A lone tyrosine stood out among the leucines and isoleucines of a mostly helical site on the target, a LysR family transcriptional regulator from Lactobacillus. The binder was a nanobody, numbered sequentially along its chain. Every structure and outcome here was computed, not measured.

Target: MEINKLRTFVDLAKTLSFSETAENLYTSQSTISKQIKGLEKELGQKLFERNNKNVTLSDYGKLILPNAKKIV

Starting nanobody: QVQLQESGGGLVQPGGSLRLSCAASGLTVDDAIASWYRQAPGKERELVATTRPGGGGAQYADSVKGRFTISRDNAKNTVSLQMNSLKPEDTAVYYCNLLDFARGRITIYWGQGTQVTVSS

Here is the predicted structure of the unmutated complex.
Amino acid sequence: MEINKLRTFVDLAKTLSFSETAENLYTSQSTISKQIKGLEKELGQKLFERNNKNVTLSDYGKLILPNAKKIV
Amino acid sequence: QVQLQESGGGLVQPGGSLRLSCAASGLTVDDAIASWYRQAPGKERELVATTRPGGGGAQYADSVKGRFTISRDNAKNTVSLQMNSLKPEDTAVYYCNLLDFARGRITIYWGQGTQVTVSS
């Protein structure tokens, strides 16, 4: 599992905005979305919940966030 | 190099209890995020319980809250799932899962599974 996906996860957990995270990491929203979906597939769990443009950190995402922050 | 071995499954009557154990070698369980998953025949695998390193709390599926307790024993390097008030719908193969956060990546380890059957 690549460090770039973890960095994306940590930033998106802070901003809760795909567009803001894309700006922060100098890339596109589609790249951010692919990285998050790839990480979720590897873990077998959703890290974020979405409804009508709202993004929130899932319970599982909240649980792993401290460990992810330590290694990025 | 890392091995996970589950134990403690079996046949139990509704309302009964079982304690599952997951022994790890090659990895310190206190340093990992530990989880129990289960998979019933014909269904997708679901997360049952998760706990963080250092006793930072536990989370449970709604279907098992108040009945199941995940715990660690760092001296024995094991993770356990105490299952109380068991119901037929708890019948599944239960899997131990460890997430190791080291060297800028996540490594995922799975056990082989242990069968739990809740039936009269």
């Amino acid at each position: 599992m690549e460090i770039n996906k973890l960095r994306t996860f940590v930033d998106l957990a802070k901003t809760l905005s795909f567009s803001e995270t894309a700006e922060n990491l100098y890339t596109s929203q589609s790249t951010i979305s692919k990285q998050i979906k790839g990480l979720e597939k590897e873990l077998g769990q959703k890290l974020f919940e979405r409804n009508n443009k709202n993004v929130t950190l899932s319970d599982y995402g909240k649980l792993i966030l401290p460990n992810a922050k330590k290694i990025v | 190099q890392v091995q996970l071995q589950e134990s403690g499954g079996g046949l139990v009557q509704p309302g009964g209890s079982l304690r599952l154990s997951c022994a790890a070698s090659g990895l310190t369980v206190d340093d990992a995020i530990a989880s129990w998953y289960r998979q019933a025949p014909g269904k997708e695998r679901e997360l049952v319980a998760t706990t963080r390193p250092g006793g930072g709390g536990a989370q449970y599926a709604d279907s098992v809250k108040g009945r199941f307790t995940i715990s660690r024993d760092n001296a024995k390097n094991t993770v356990s799932l105490q299952m109380n008030s068991l119901k037929p719908e708890d019948t599944a193969v239960y899997y131990c899962n460890l997430l190791d956060f080291a060297r800028g990546r996540i490594t995922i380890y799975w056990g082989q599974g242990t069968q739990v059957t809740v039936s009269s």

Each round changed the template, the best design so far, and was compared with it.

## Round 1

T50F and F101W enlarged the binder's CDR2 Thr50, which lay against target Leu63, and CDR3 Phe101, which covered target Asn67, Ala68 and Ile71. Introducing them lowered predicted binding. No reliable complex emerged, perhaps because one or both rings lacked room.

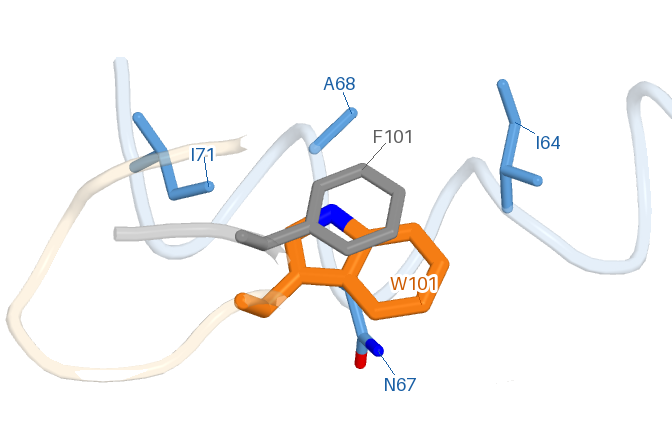
F101W near target Ile64, Asn67, Ala68 and Ile71, with the old side chain gray, the new one orange and target residues blue. Only one of the repeated predictions is pictured each time, with dashes for its possible hydrogen bonds; some don't hold up in repeat predictions, and the text doesn't count them.

## Round 2

I33A shortened CDR1 Ile33, which met target Leu63, Ile64 and Asn67, while F101E replaced the ring with an acid. Predicted affinity worsened. The binder's placement became uncertain, plausibly because both changes removed nonpolar surface facing the same helix.

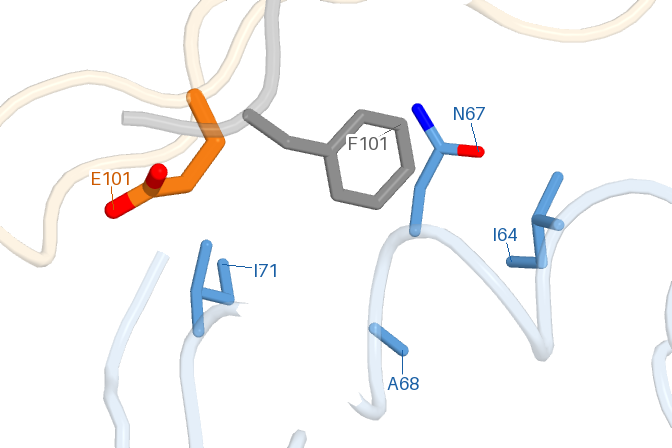
F101E laid onto the template's pose, with target Ile64, Asn67, Ala68 and Ile71.

## Round 3

F101Y added a hydroxyl to the same ring, and R105L replaced a CDR3 arginine that grazed target Met1, Leu6 and Ile71. This variant was predicted to bind worse. It had no dependable docking; burying a hydroxyl may have been costly, but the changes could not be separated.

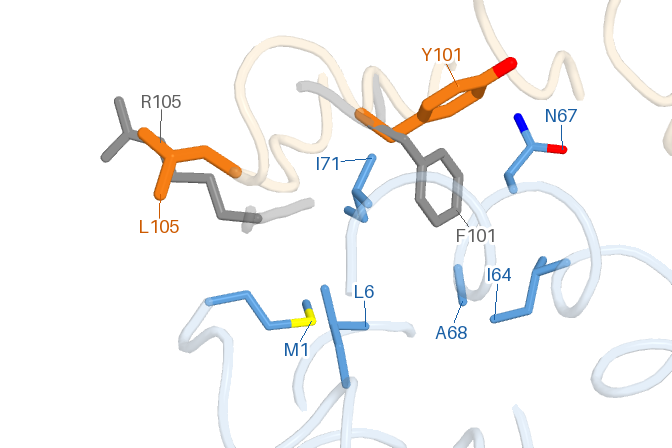
F101Y and R105L laid onto the template's pose, with target Met1, Leu6, Ile64, Asn67, Ala68 and Ile71.

## Round 4

Q59D replaced the binder's CDR2 Gln59, which touched target Asp59 and Leu63 and hydrogen-bonded to that aspartate's backbone. L99V shortened CDR3 Leu99, beside target Leu43. With both introduced, the modelled complex was about as tight, and the template stayed.

The new aspartate made no lasting contact, while Val99 still reached Leu43. The pose shifted: binder Ile33, Thr50 and Phe101 lost target Asn67, Leu63 and Ala68, respectively. Framework Tyr37 gained a hydrogen bond to target Gln45 and CDR3 Ile108 reached target Met1, possibly compensating.

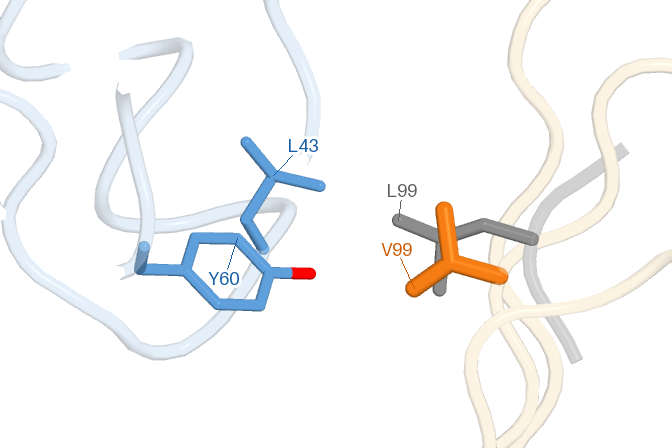
L99V with target Leu43 and Tyr60.

## Round 5

F101V removed the ring over target Asn67, Ala68 and Ile71. Taken alone, it lowered predicted affinity. No convincing complex formed, suggesting that being nonpolar was insufficient here without phenylalanine's reach or flat shape.

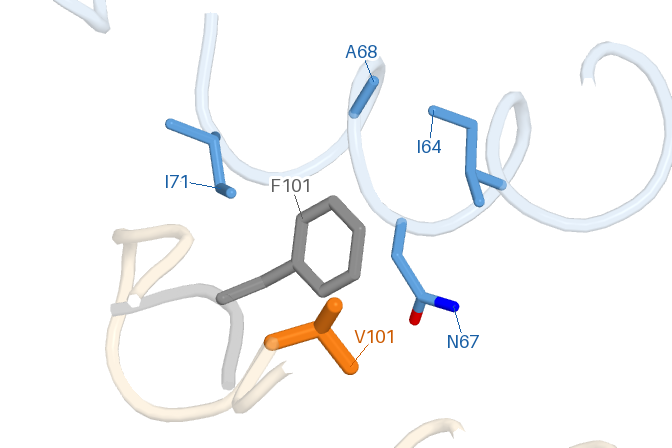
F101V with target Ile64, Asn67, Ala68 and Ile71.

## Round 6

T50V swapped a hydroxyl for a methyl beside target Leu63, and G57S replaced a CDR2 glycine with no stable contact. For this variant, predicted affinity rose, and it became the template. Val50 kept Leu63, while Ser57 stayed clear of the target. A similarly sized, nonpolar side chain probably suited that leucine, though serine may have contributed.

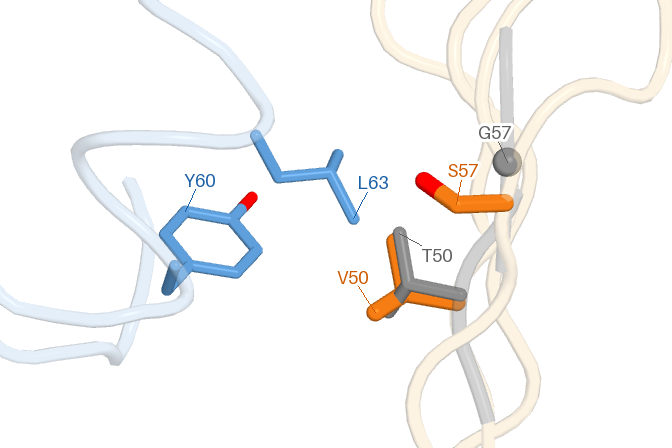
T50V and G57S with target Tyr60 and Leu63.

## Round 7

T51Q changed a CDR2 threonine with no steady contact, and Q59I replaced the glutamine against target Asp59 and Leu63. Introducing them raised predicted binding, and both were carried forward. Gln51 made no steady contact either. Ile59 kept both neighbours without the backbone hydrogen bond, while framework Leu47 lost target Tyr60. Nonpolar packing around Leu63 may have outweighed those losses.

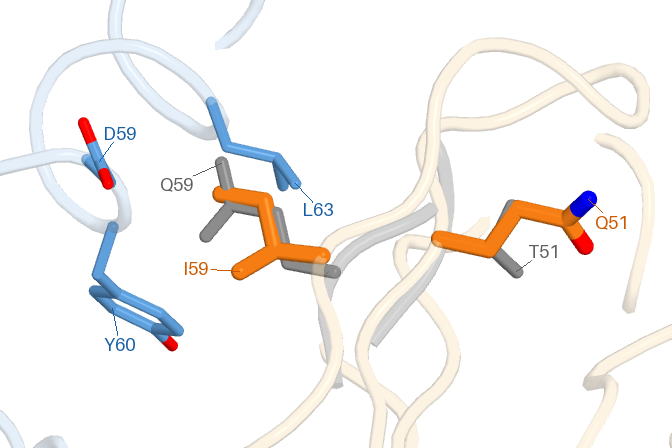
Q59I and T51Q with target Asp59, Tyr60 and Leu63.

## Round 8

L99V, beside target Leu43, was paired with F101Y, over target Asn67, Ala68 and Ile71. Computed affinity worsened sharply. No trustworthy pose remained. Valine had been tolerated in round 4, on an earlier template, so suspicion fell mainly on tyrosine.

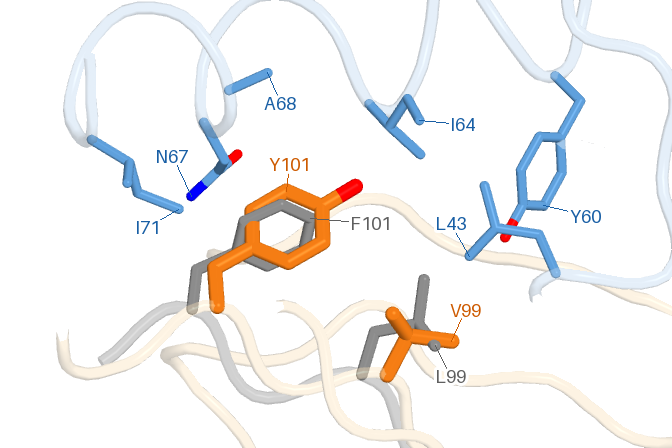
F101Y and L99V with target Leu43, Tyr60, Ile64, Asn67, Ala68 and Ile71.

## Round 9

F101D put a short acid in the ring's place, and G104Y enlarged a CDR3 glycine that brushed target Ile3 and Ile71. This variant was predicted to bind far worse. Its placement was unresolved; charge beside Ile71 or lost loop flexibility could have been responsible.

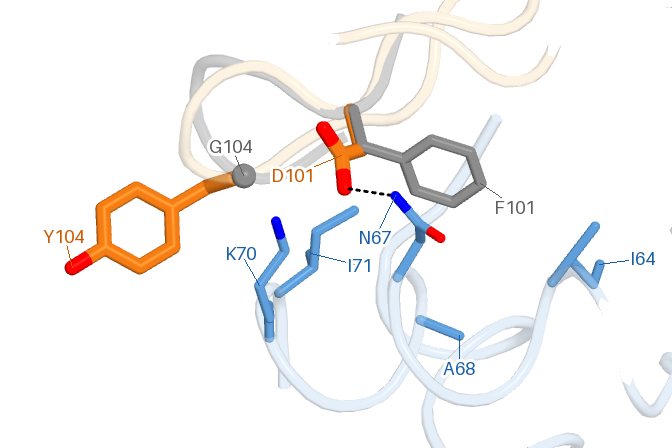
F101D and G104Y with target Ile64, Asn67, Ala68, Lys70 and Ile71.

## Round 10

D31N neutralized CDR1 Asp31, which skimmed target Asn67. R52H shortened CDR2 Arg52, which in this template touched target Leu63 and Pro66 and hydrogen-bonded to Asn67 and the Leu63 backbone. With both introduced, the modelled complex was weaker.

Asn31 still skimmed Asn67, and binder Ile108 gained target Glu42. His52 kept the Leu63 contact and the Asn67 bond but lost Pro66 and the backbone bond, so arginine's reach may have mattered.

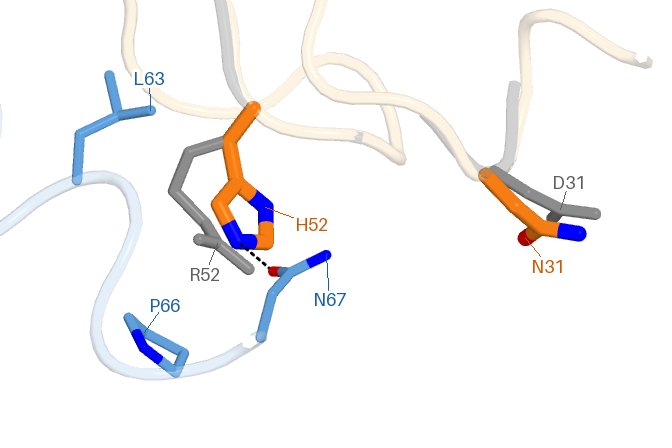
R52H and D31N with target Leu63, Pro66 and Asn67.

## Round 11

Q51T restored threonine where the binder's glutamine had no steady contact. Taken alone, it left predicted affinity about level, and Gln51 stayed. Thr51 grazed target Leu63, and CDR3 Ile106 picked up target Leu43. This indifference pointed to Q59I as the source of round 7's gain.

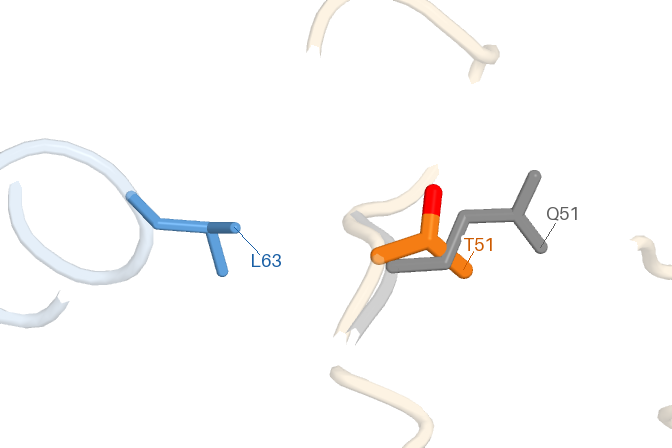
Q51T with target Leu63.

## Round 12

I59M changed the binder's contact with target Asp59 and Leu63, while F101Q put an amide over target Asn67, Ala68 and Ile71. For this variant, predicted affinity fell steeply. The binder found no reliable position. Losing the ring fitted the earlier pattern, leaving methionine's effect unknown.

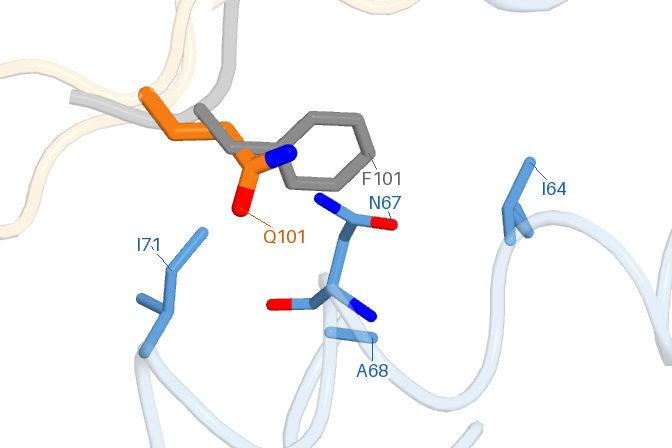
F101Q with target Ile64, Asn67, Ala68 and Ile71.

## Round 13

I106L moved the branch point of a CDR3 side chain resting on target Met1 and Leu6. Introducing it raised predicted binding, and the variant became the template. Leu106 kept both partners, and binder Ile108 gained target Glu42. Leucine's shape probably fitted this nonpolar patch better.

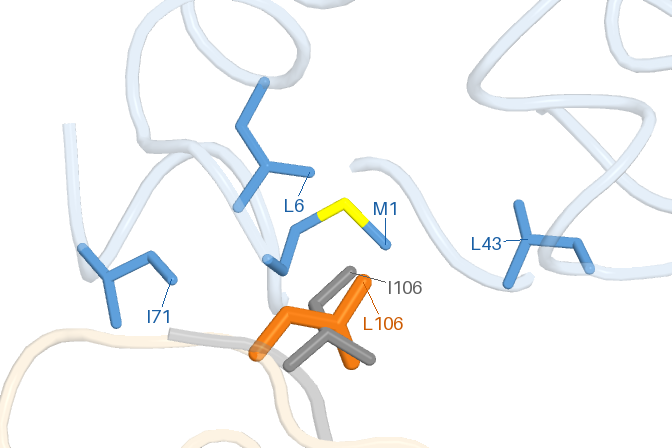
I106L with target Met1, Leu6, Leu43 and Ile71.

## Round 14

I33K brought a charge to the contact with target Leu63, Ile64 and Asn67, and L106Q an amide to target Met1 and Leu6. Predicted affinity worsened greatly. No credible docking survived, probably because one or both polar groups shed water without finding a partner.

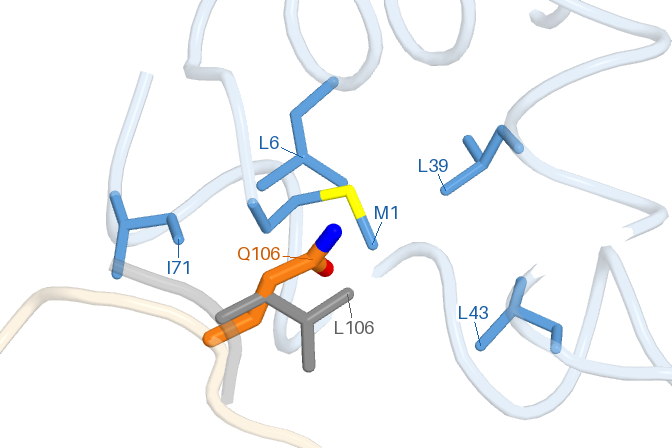
L106Q laid onto the template's pose, with target Met1, Leu6, Leu39, Leu43 and Ile71.

## Round 15

D31E in CDR1 and A102S in CDR3 changed residues with no steady contact in this template. This variant was predicted to bind better, and both changes were kept. Glu31 just reached target Asn67, Ser102 made no lasting contact, and binder Arg52 lost target Pro66 and its Asn67 hydrogen bond. The contacts did not explain the gain.

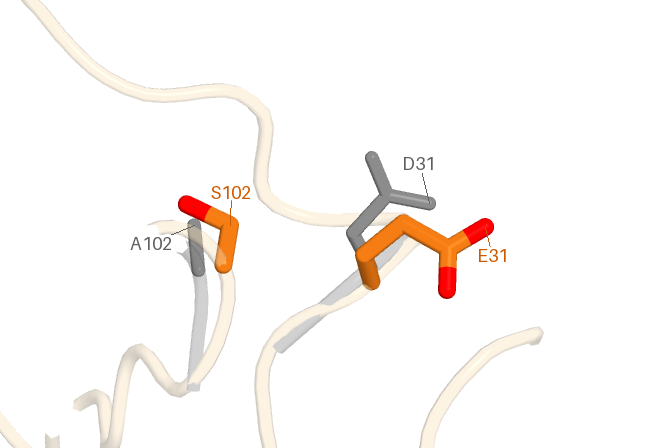
D31E and A102S, with no target residue close enough to draw.

## Round 16

G56F added a ring to a CDR2 position with no stable contact, and R105G removed a side chain that brushed target Ile71. With both introduced, the modelled complex was weaker. Phe56 found no partner, Gly105 grazed target Leu6 and Ile71, and binder Arg52 regained Pro66 and the Asn67 bond. Altered loop flexibility was a possible cause, since the contacts offered none.

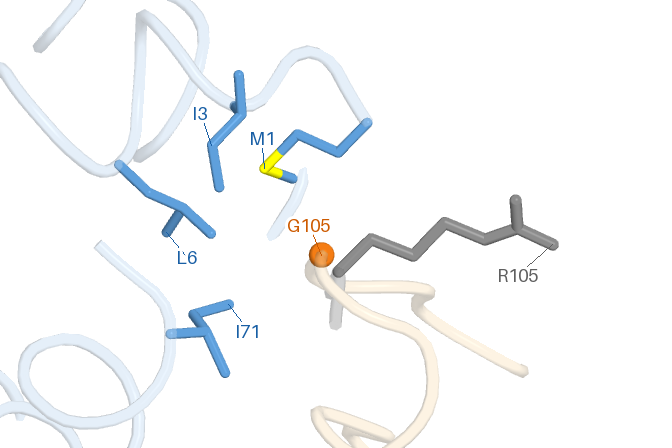
R105G with target Met1, Ile3, Leu6 and Ile71.

## The final design

The best design came from round 15 and carried D31E, T50V, T51Q, G57S, Q59I, A102S and I106L. It was predicted to bind far better than the start, with a confidently modelled interface.

Final nanobody: QVQLQESGGGLVQPGGSLRLSCAASGLTVDEAIASWYRQAPGKERELVAVQRPGGGSAIYADSVKGRFTISRDNAKNTVSLQMNSLKPEDTAVYYCNLLDFSRGRLTIYWGQGTQVTVSS

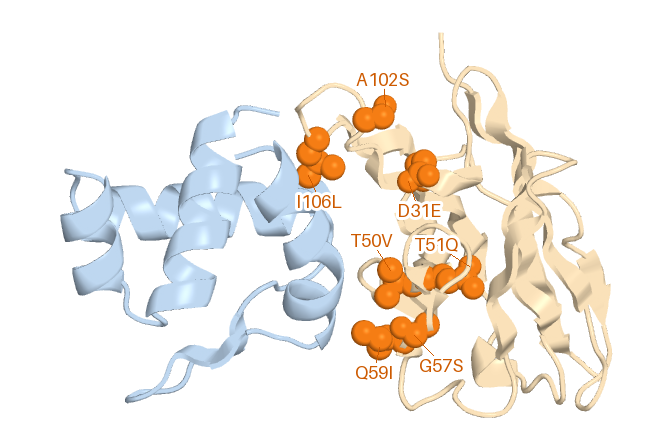
The final complex, target pale blue and binder pale orange, with side chains differing from the start as orange spheres.

## What the target wanted

The predictions favored closely fitted nonpolar side chains. Binder Phe101 covered target Asn67, Ala68 and Ile71, and every variant replacing it fared worse, though only valine was tested alone. Around target Leu63, they favored branched aliphatic residues, Ile33, Val50 and Ile59, alongside the long Arg52. Val50 also reached target Tyr60.

Toward target Met1, Leu6 and Leu43, the favored binder residues were Leu106, Leu99 and Ile108. The framework completed the interface, with Tyr37 hydrogen-bonding to the target's Leu43 backbone and Leu47 meeting its Gln45.

The predictions argued against replacing Phe101 and, on evidence from paired changes, against shrinking Ile33, adding bulk at binder position 50, or putting charged or polar groups at binder positions 33 and 106. Hydrogen bonds were a poor guide, since designs that lost one could still improve.